# Substitutions in a nanobody against a bacterial Hsp90 activator homologue

Our target is the bacterial Activator of Hsp90 ATPase homologue 1/2-like C-terminal domain-containing protein.

Target sequence: MNEYVQGKDVRVQVTVGAPVERAFQVFTEQAHRWWPAPYRIGAGGERTDLVIEPKPGGRWYEVTDDGAECAWGTVLEWDAPHHLALSWAITPAFRPETDGAKASRVDVAFTADGPNRTVVTLVHSGLERHGSGWEQARDALAADGAWPGVLGSYAAVTDAV

Starting nanobody, numbered sequentially: QVQLVESGGGVVQAGGSLRLSCAASGSTSKMLAMAWYRQAPGNVRRLVAAIFEALGIINYEDSVRGRFTISRDNAENTVSLQMNSLKPEDTAIYYCNVFSKDLRNSPYGESWGQGTQVTVSS

Co-folded model of the target and the binder:
Amino acid sequence: MNEYVQGKDVRVQVTVGAPVERAFQVFTEQAHRWWPAPYRIGAGGERTDLVIEPKPGGRWYEVTDDGAECAWGTVLEWDAPHHLALSWAITPAFRPETDGAKASRVDVAFTADGPNRTVVTLVHSGLERHGSGWEQARDALAADGAWPGVLGSYAAVTDAV
Amino acid sequence: QVQLVESGGGVVQAGGSLRLSCAASGSTSKMLAMAWYRQAPGNVRRLVAAIFEALGIINYEDSVRGRFTISRDNAENTVSLQMNSLKPEDTAIYYCNVFSKDLRNSPYGESWGQGTQVTVSS
Repeated sequence: MNEYVQGKDVRVQVTVGAPVERAFQVFTEQAHRWWPAPYRIGAGGERTDLVIEPKPGGRWYEVTDDGAECAWGTVLEWDAPHHLALSWAITPAFRPETDGAKASRVDVAFTADGPNRTVVTLVHSGLERHGSGWEQARDALAADGAWPGVLGSYAAVTDAV
Repeated sequence: QVQLVESGGGVVQAGGSLRLSCAASGSTSKMLAMAWYRQAPGNVRRLVAAIFEALGIINYEDSVRGRFTISRDNAENTVSLQMNSLKPEDTAIYYCNVFSKDLRNSPYGESWGQGTQVTVSS
């Protein structure tokens, strides 16, 4: 059993050497720096930004150098600096999902563990809403190079001086 | 850490083929994602094709879909780009990019090759 699979869900936790405010800020404002360059949903040019709009109903999307946008989802909850929730509007084949009823949910919680240390917990739930292929998508997202690797990259950027 | 060596570039006539290869060295690293990018003169570097090992996904830039094939050689820790039906607009420096994990210390990292020139003559 993969240690990151919890029932239907994926759960990944990392600890970063930053206060909760900075851990939240790096996650939400600097995603293009830590999301690994080849991890793209859209095709085409070089990704120049990965945007999370800081409000409920905001968008979560990638931007390429020609100005094209590829939506990943929306912001469901924004409780800075402790928590955000995002919809995951990406199919089990890892392409944009156009049916919003099929989107799953990503919760990210930021819990202080001392003045310069934050535990960041990501839970990806509702994956069964995507329908056919959702178990395979869950298992792929729980693999070492997916959510764990993405959060590992986030932690490395957050810990950098 | 991971060192990347690209090969296979060169000059070819339009309609021809080339195969690029990118060999990763660094015996304790696991490749998690592998990609080819290209940079034409006066332009920014752009994604051409990528493999996401954990996700089972292969992505292509629209202009190369159906003509280029990215693949991983499971025996030699290499990633290749087969380029068929080449056009003058494919002329660029091609770069290999790898996202990897060091199996000893578990740090994640991203590496780039130095690039290999592809020139397509009309």

Every structure and every change in binding you will meet here is predicted, not measured.

## Proline 107 to arginine

We begin in the nanobody's CDR3, where changing proline 107 to arginine comes out far ahead in the prediction. The proline has no steady contact, and the arginine only grazes the target's Ala156. Elsewhere, binder Leu32 picks up target Asp144, while binder Arg46 leaves target Gly45. These small shifts hardly explain so large a gain. This design becomes the current lead.

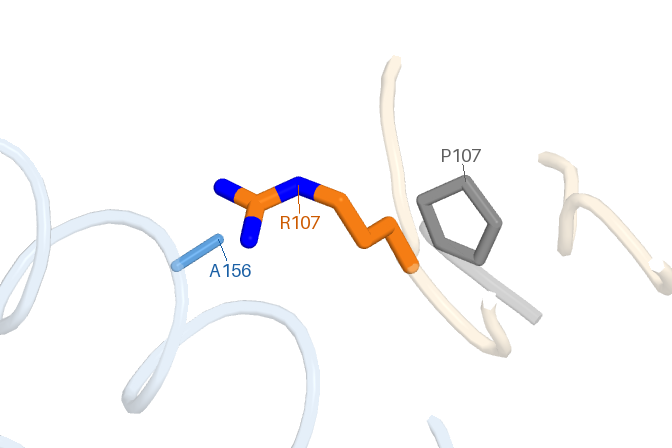
Proline 107 to arginine near target Ala156, with the old side chain gray, the new one orange and target residues blue. Here and below, any dashes link polar atoms that lie close in one sampled model; the description keeps to bonds found in a majority of the models.

## Phenylalanine 52 to leucine

In CDR2, phenylalanine 52 to leucine is superior by the score. Both side chains rest against the target's Pro38 and Tyr39, but now binder Ala35 also meets Pro38, and binder Ala54 reaches target Ala146. Perhaps the smaller hydrophobic group lets its neighbours settle closer. We carry the leucine forward.

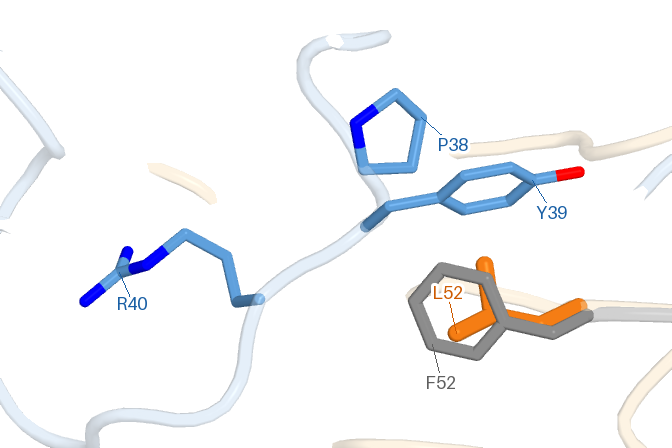
Phenylalanine 52 to leucine beside target Pro38, Tyr39 and Arg40.

## Alanine 50 to tyrosine

Nearby, alanine 50 to tyrosine falls behind the current lead in the prediction. For all its bulk, the ring merely brushes target Pro38, as the alanine does. Meanwhile, binder Ala35 loses Pro38, and binder Tyr37 loses a hydrogen bond to the backbone of target Ala37, which suggests crowding. Alanine stays.

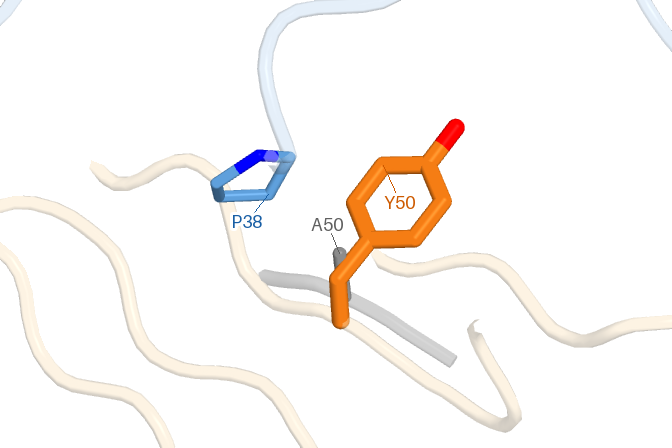
Alanine 50 to tyrosine beside target Pro38.

## Tyrosine 108 to glycine

Back in CDR3, tyrosine 108 to glycine comes out ahead in the prediction. Look at what we give up: a hydrogen bond to target Asp144 and packing against Pro148, Gly149 and Gly152. In exchange, the glycine hydrogen-bonds to Gly152, backbone to backbone. Next door, binder Arg107 gains a hydrogen bond to the backbone of target Thr15 and lies against Ala155. Removing the ring probably lets the loop approach the target's helix. The glycine joins the current lead.

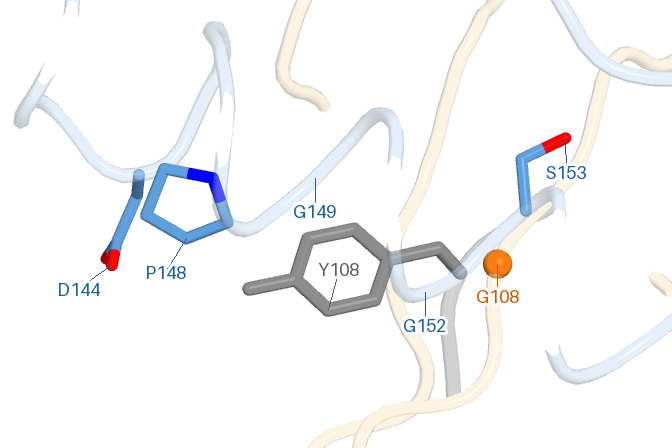
Tyrosine 108 to glycine with target Asp144, Pro148, Gly149 and Gly152.

## Leucine 55 to glutamate

This round changes leucine 55 in CDR2 to glutamate, and the result is far inferior by the score. Leucine leans on the target's Phe94, whereas glutamate finds no lasting partner, and binder Leu52 and Ala54 each shed a contact too. A charged group is presumably a poor match for that nonpolar ring. We keep leucine.

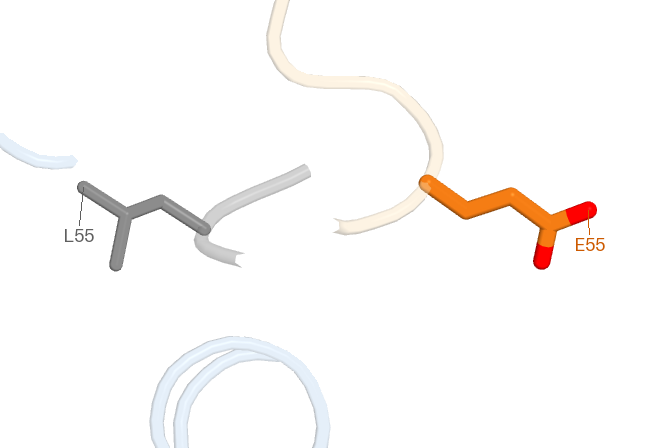
Leucine 55 to glutamate, with the old binder laid onto the new pose and no target residue near enough to draw.

## Phenylalanine 99 to isoleucine

Changing phenylalanine 99 in CDR3 to isoleucine puts the design far behind in the prediction. The ring spans the target's Pro36, Tyr39, Gly149 and Ser153, linking a loop to a helix. Isoleucine reaches only Pro36 and Pro38, on the loop side, and the backbone bond between binder Gly108 and target Gly152 disappears. Losing hold of the helix is the likely cost, and the current lead stands.

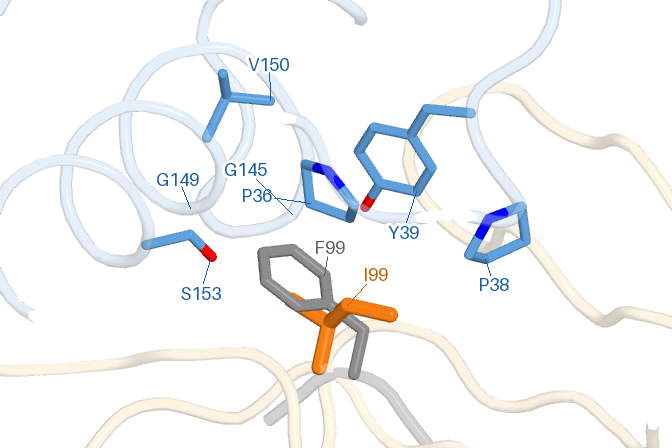
Phenylalanine 99 to isoleucine among target Pro36, Pro38, Tyr39, Gly149 and Ser153.

## Glutamate 110 to isoleucine

Further along CDR3, glutamate 110 to isoleucine is far inferior by the score. Glutamate sits against target Pro36 and Ala37 and accepts a hydrogen bond from the Ala37 backbone. Isoleucine retains only Pro36, and its side chain cannot hydrogen-bond. Binder Tyr37 regains its own bond to Ala37, but apparently that does not compensate. Glutamate remains.

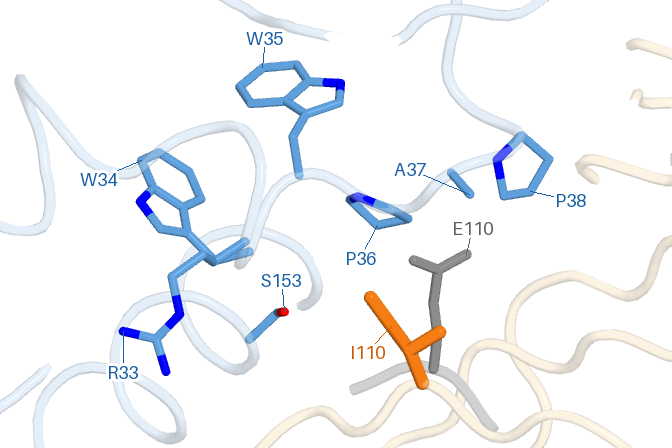
Glutamate 110 to isoleucine beside target Pro36 and Ala37.

## Leucine 55 to glycine

Now leucine 55 goes to glycine, which comes out far behind in the prediction. The packing on target Phe94 vanishes, leaving a faint touch on Ala140, and binder Ala54 lets go of target Gly145. Since glycine brings no charge, the simplest reading of both substitutions here is that the hydrophobic contact itself matters. Leucine holds its place.

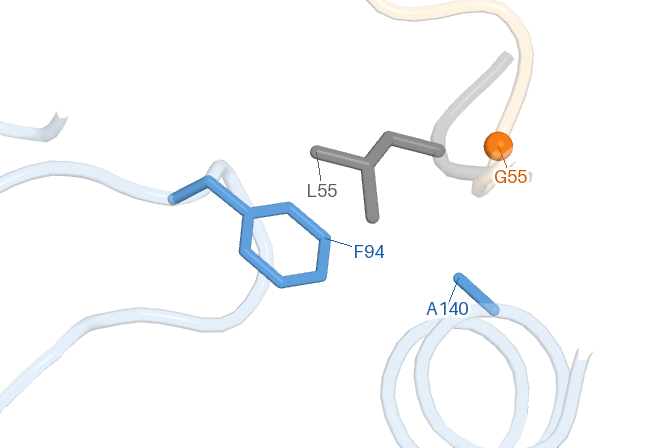
Leucine 55 to glycine with target Phe94 and Ala140.

## Asparagine 97 to serine

At the base of CDR3, asparagine 97 to serine finishes about level with the current lead in the prediction. Asparagine only skims target Pro38, and serine makes no steady contact. Binder Ala35 also slips off Pro38, so neither contact seems essential. We stay with asparagine.

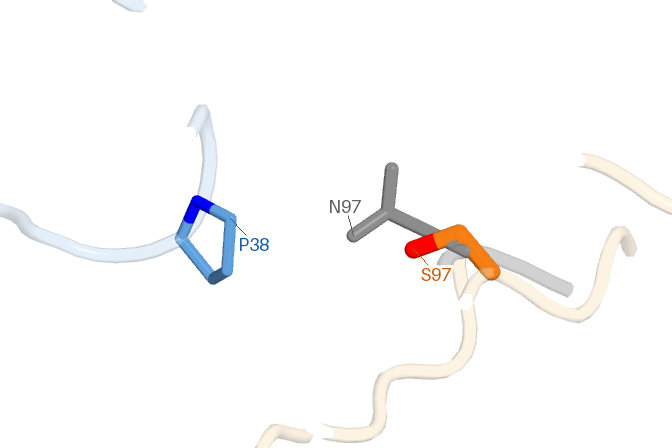
Asparagine 97 to serine near target Pro38.

## Phenylalanine 99 to leucine

Next, phenylalanine 99 becomes leucine, and the score is essentially unchanged. Leucine misses target Ser153 but preserves Pro36, Tyr39 and Gly149. Binder Arg107 loses some helix packing, while binder Trp112 gains target Ala37. Compare this with isoleucine, which has the same atoms but branches closer to the backbone: reaching across to the helix appears to matter more than being aromatic. The current lead keeps phenylalanine.

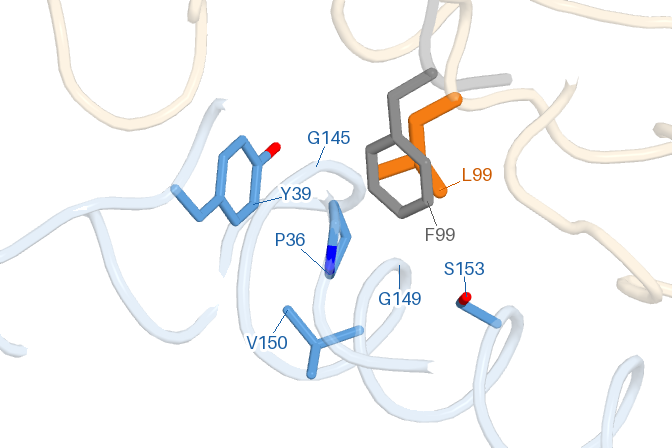
Phenylalanine 99 to leucine among target Pro36, Tyr39, Gly149 and Ser153.

## Leucine 52 to valine

Shortening leucine 52 in CDR2 to valine is inferior by the score. Valine still meets target Pro38 and Tyr39, and the only loss is a backbone hydrogen bond from binder Leu47 to target Glu46. The local contacts don't explain the ranking, though leucine's edge over both phenylalanine and valine suggests a preferred size and shape. Leucine stays.

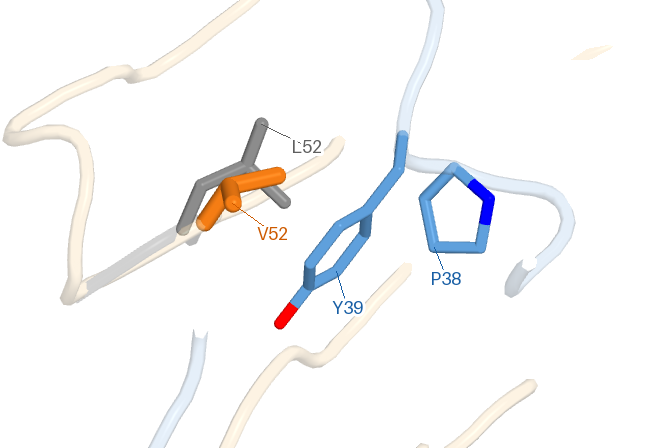
Leucine 52 to valine against target Pro38 and Tyr39.

## Glycine 109 to tyrosine

With glycine 109 in CDR3 changed to tyrosine, the prediction hardly moves. A glancing contact with target Ser153 gives way to packing on Ala156. There seems to be room for a ring, but no clear reward for it, so we retain glycine.

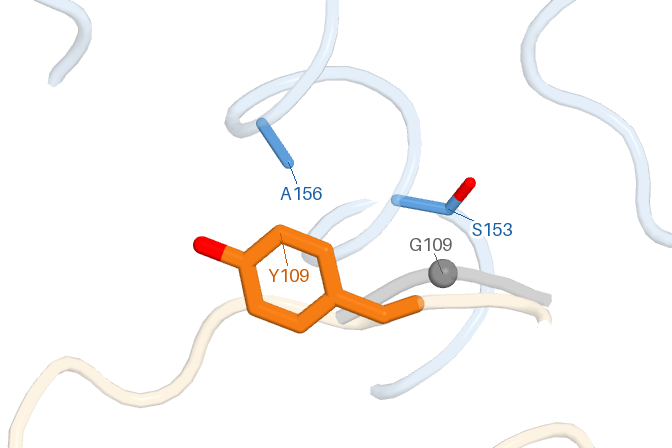
Glycine 109 to tyrosine near target Ser153 and Ala156.

## Alanine 54 to leucine

In CDR2, alanine 54 to leucine comes out behind in the prediction. Alanine nestles against target Gly145 and Ala146, while leucine only brushes Ala143 and Gly145. Binder Ile57 also loses target Phe94. The larger side chain may be holding the loop away from the surface, and we keep alanine.

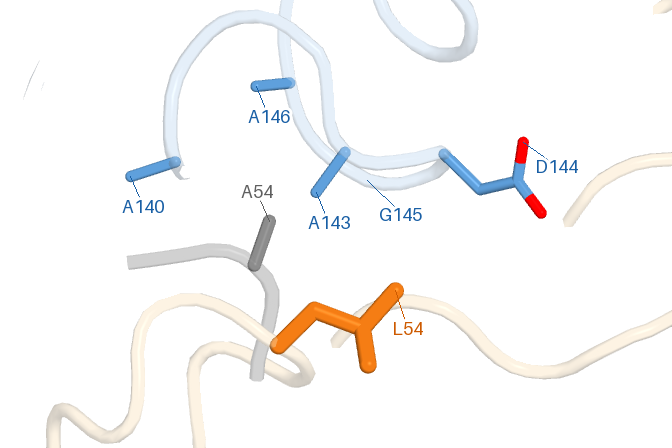
Alanine 54 to leucine with target Ala143, Gly145 and Ala146.

## Arginine 107 to threonine

Replacing arginine 107 in CDR3 with threonine is inferior by the score. In the current lead, arginine lies along target Ala155 and Ala156, hydrogen-bonds to the Thr15 backbone and forms a salt bridge with Asp159. Threonine, like the original proline, makes no steady contact, probably for lack of reach and positive charge. Arginine remains.

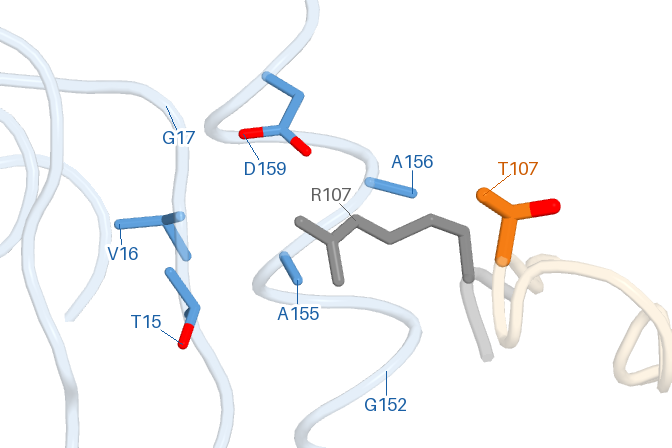
Arginine 107 to threonine with target Thr15, Ala155, Ala156 and Asp159.

## Serine 106 to glycine

One position earlier, serine 106 to glycine leaves the score about the same. Either residue makes only marginal contact with target Gly152, so the hydroxyl seems to contribute little. The current lead is unchanged.

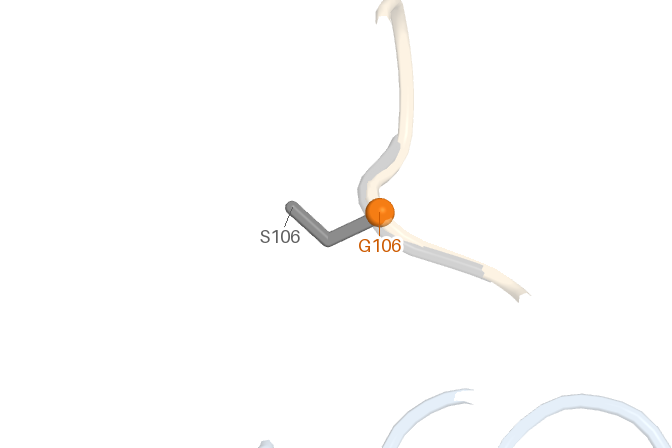
Serine 106 to glycine, with no target residue near enough to draw.

## The resulting design and what the target asks for

The best design carries proline 107 to arginine, phenylalanine 52 to leucine and tyrosine 108 to glycine. It comes out far ahead of the start in the prediction, with a confidently modelled interface.

Its sequence: QVQLVESGGGVVQAGGSLRLSCAASGSTSKMLAMAWYRQAPGNVRRLVAAILEALGIINYEDSVRGRFTISRDNAENTVSLQMNSLKPEDTAIYYCNVFSKDLRNSRGGESWGQGTQVTVSS

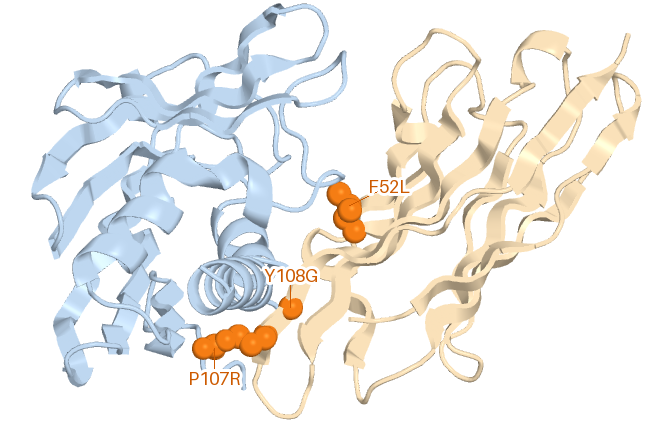
The final complex, with the target pale blue, the binder pale orange and side chains that differ from the start as orange spheres.

So what does this target want? The predictions favor hydrophobic side chains of the right shape: phenylalanine or leucine at binder position 99, spanning target Pro36, Tyr39 and Gly149; leucine at 52, against Pro38 and Tyr39; and leucine at 55, against Phe94.

Around these, they favor polar groups with specific partners: binder Glu110 for the target's Ala37 backbone, and binder Arg107 for its Asp159 and Thr15. They also favor staying small where the chains come close, with glycine at binder position 108 and alanine at 50 and 54.

The things to avoid, by these predictions, are bulk at those small positions, isoleucine at 99, valine or phenylalanine at 52, and stripping away the hydrophobic contact at 55 or the polar bonds at 107 and 110. Binder positions 97, 106 and 109 tolerate the substitutions tried, with no predicted gain.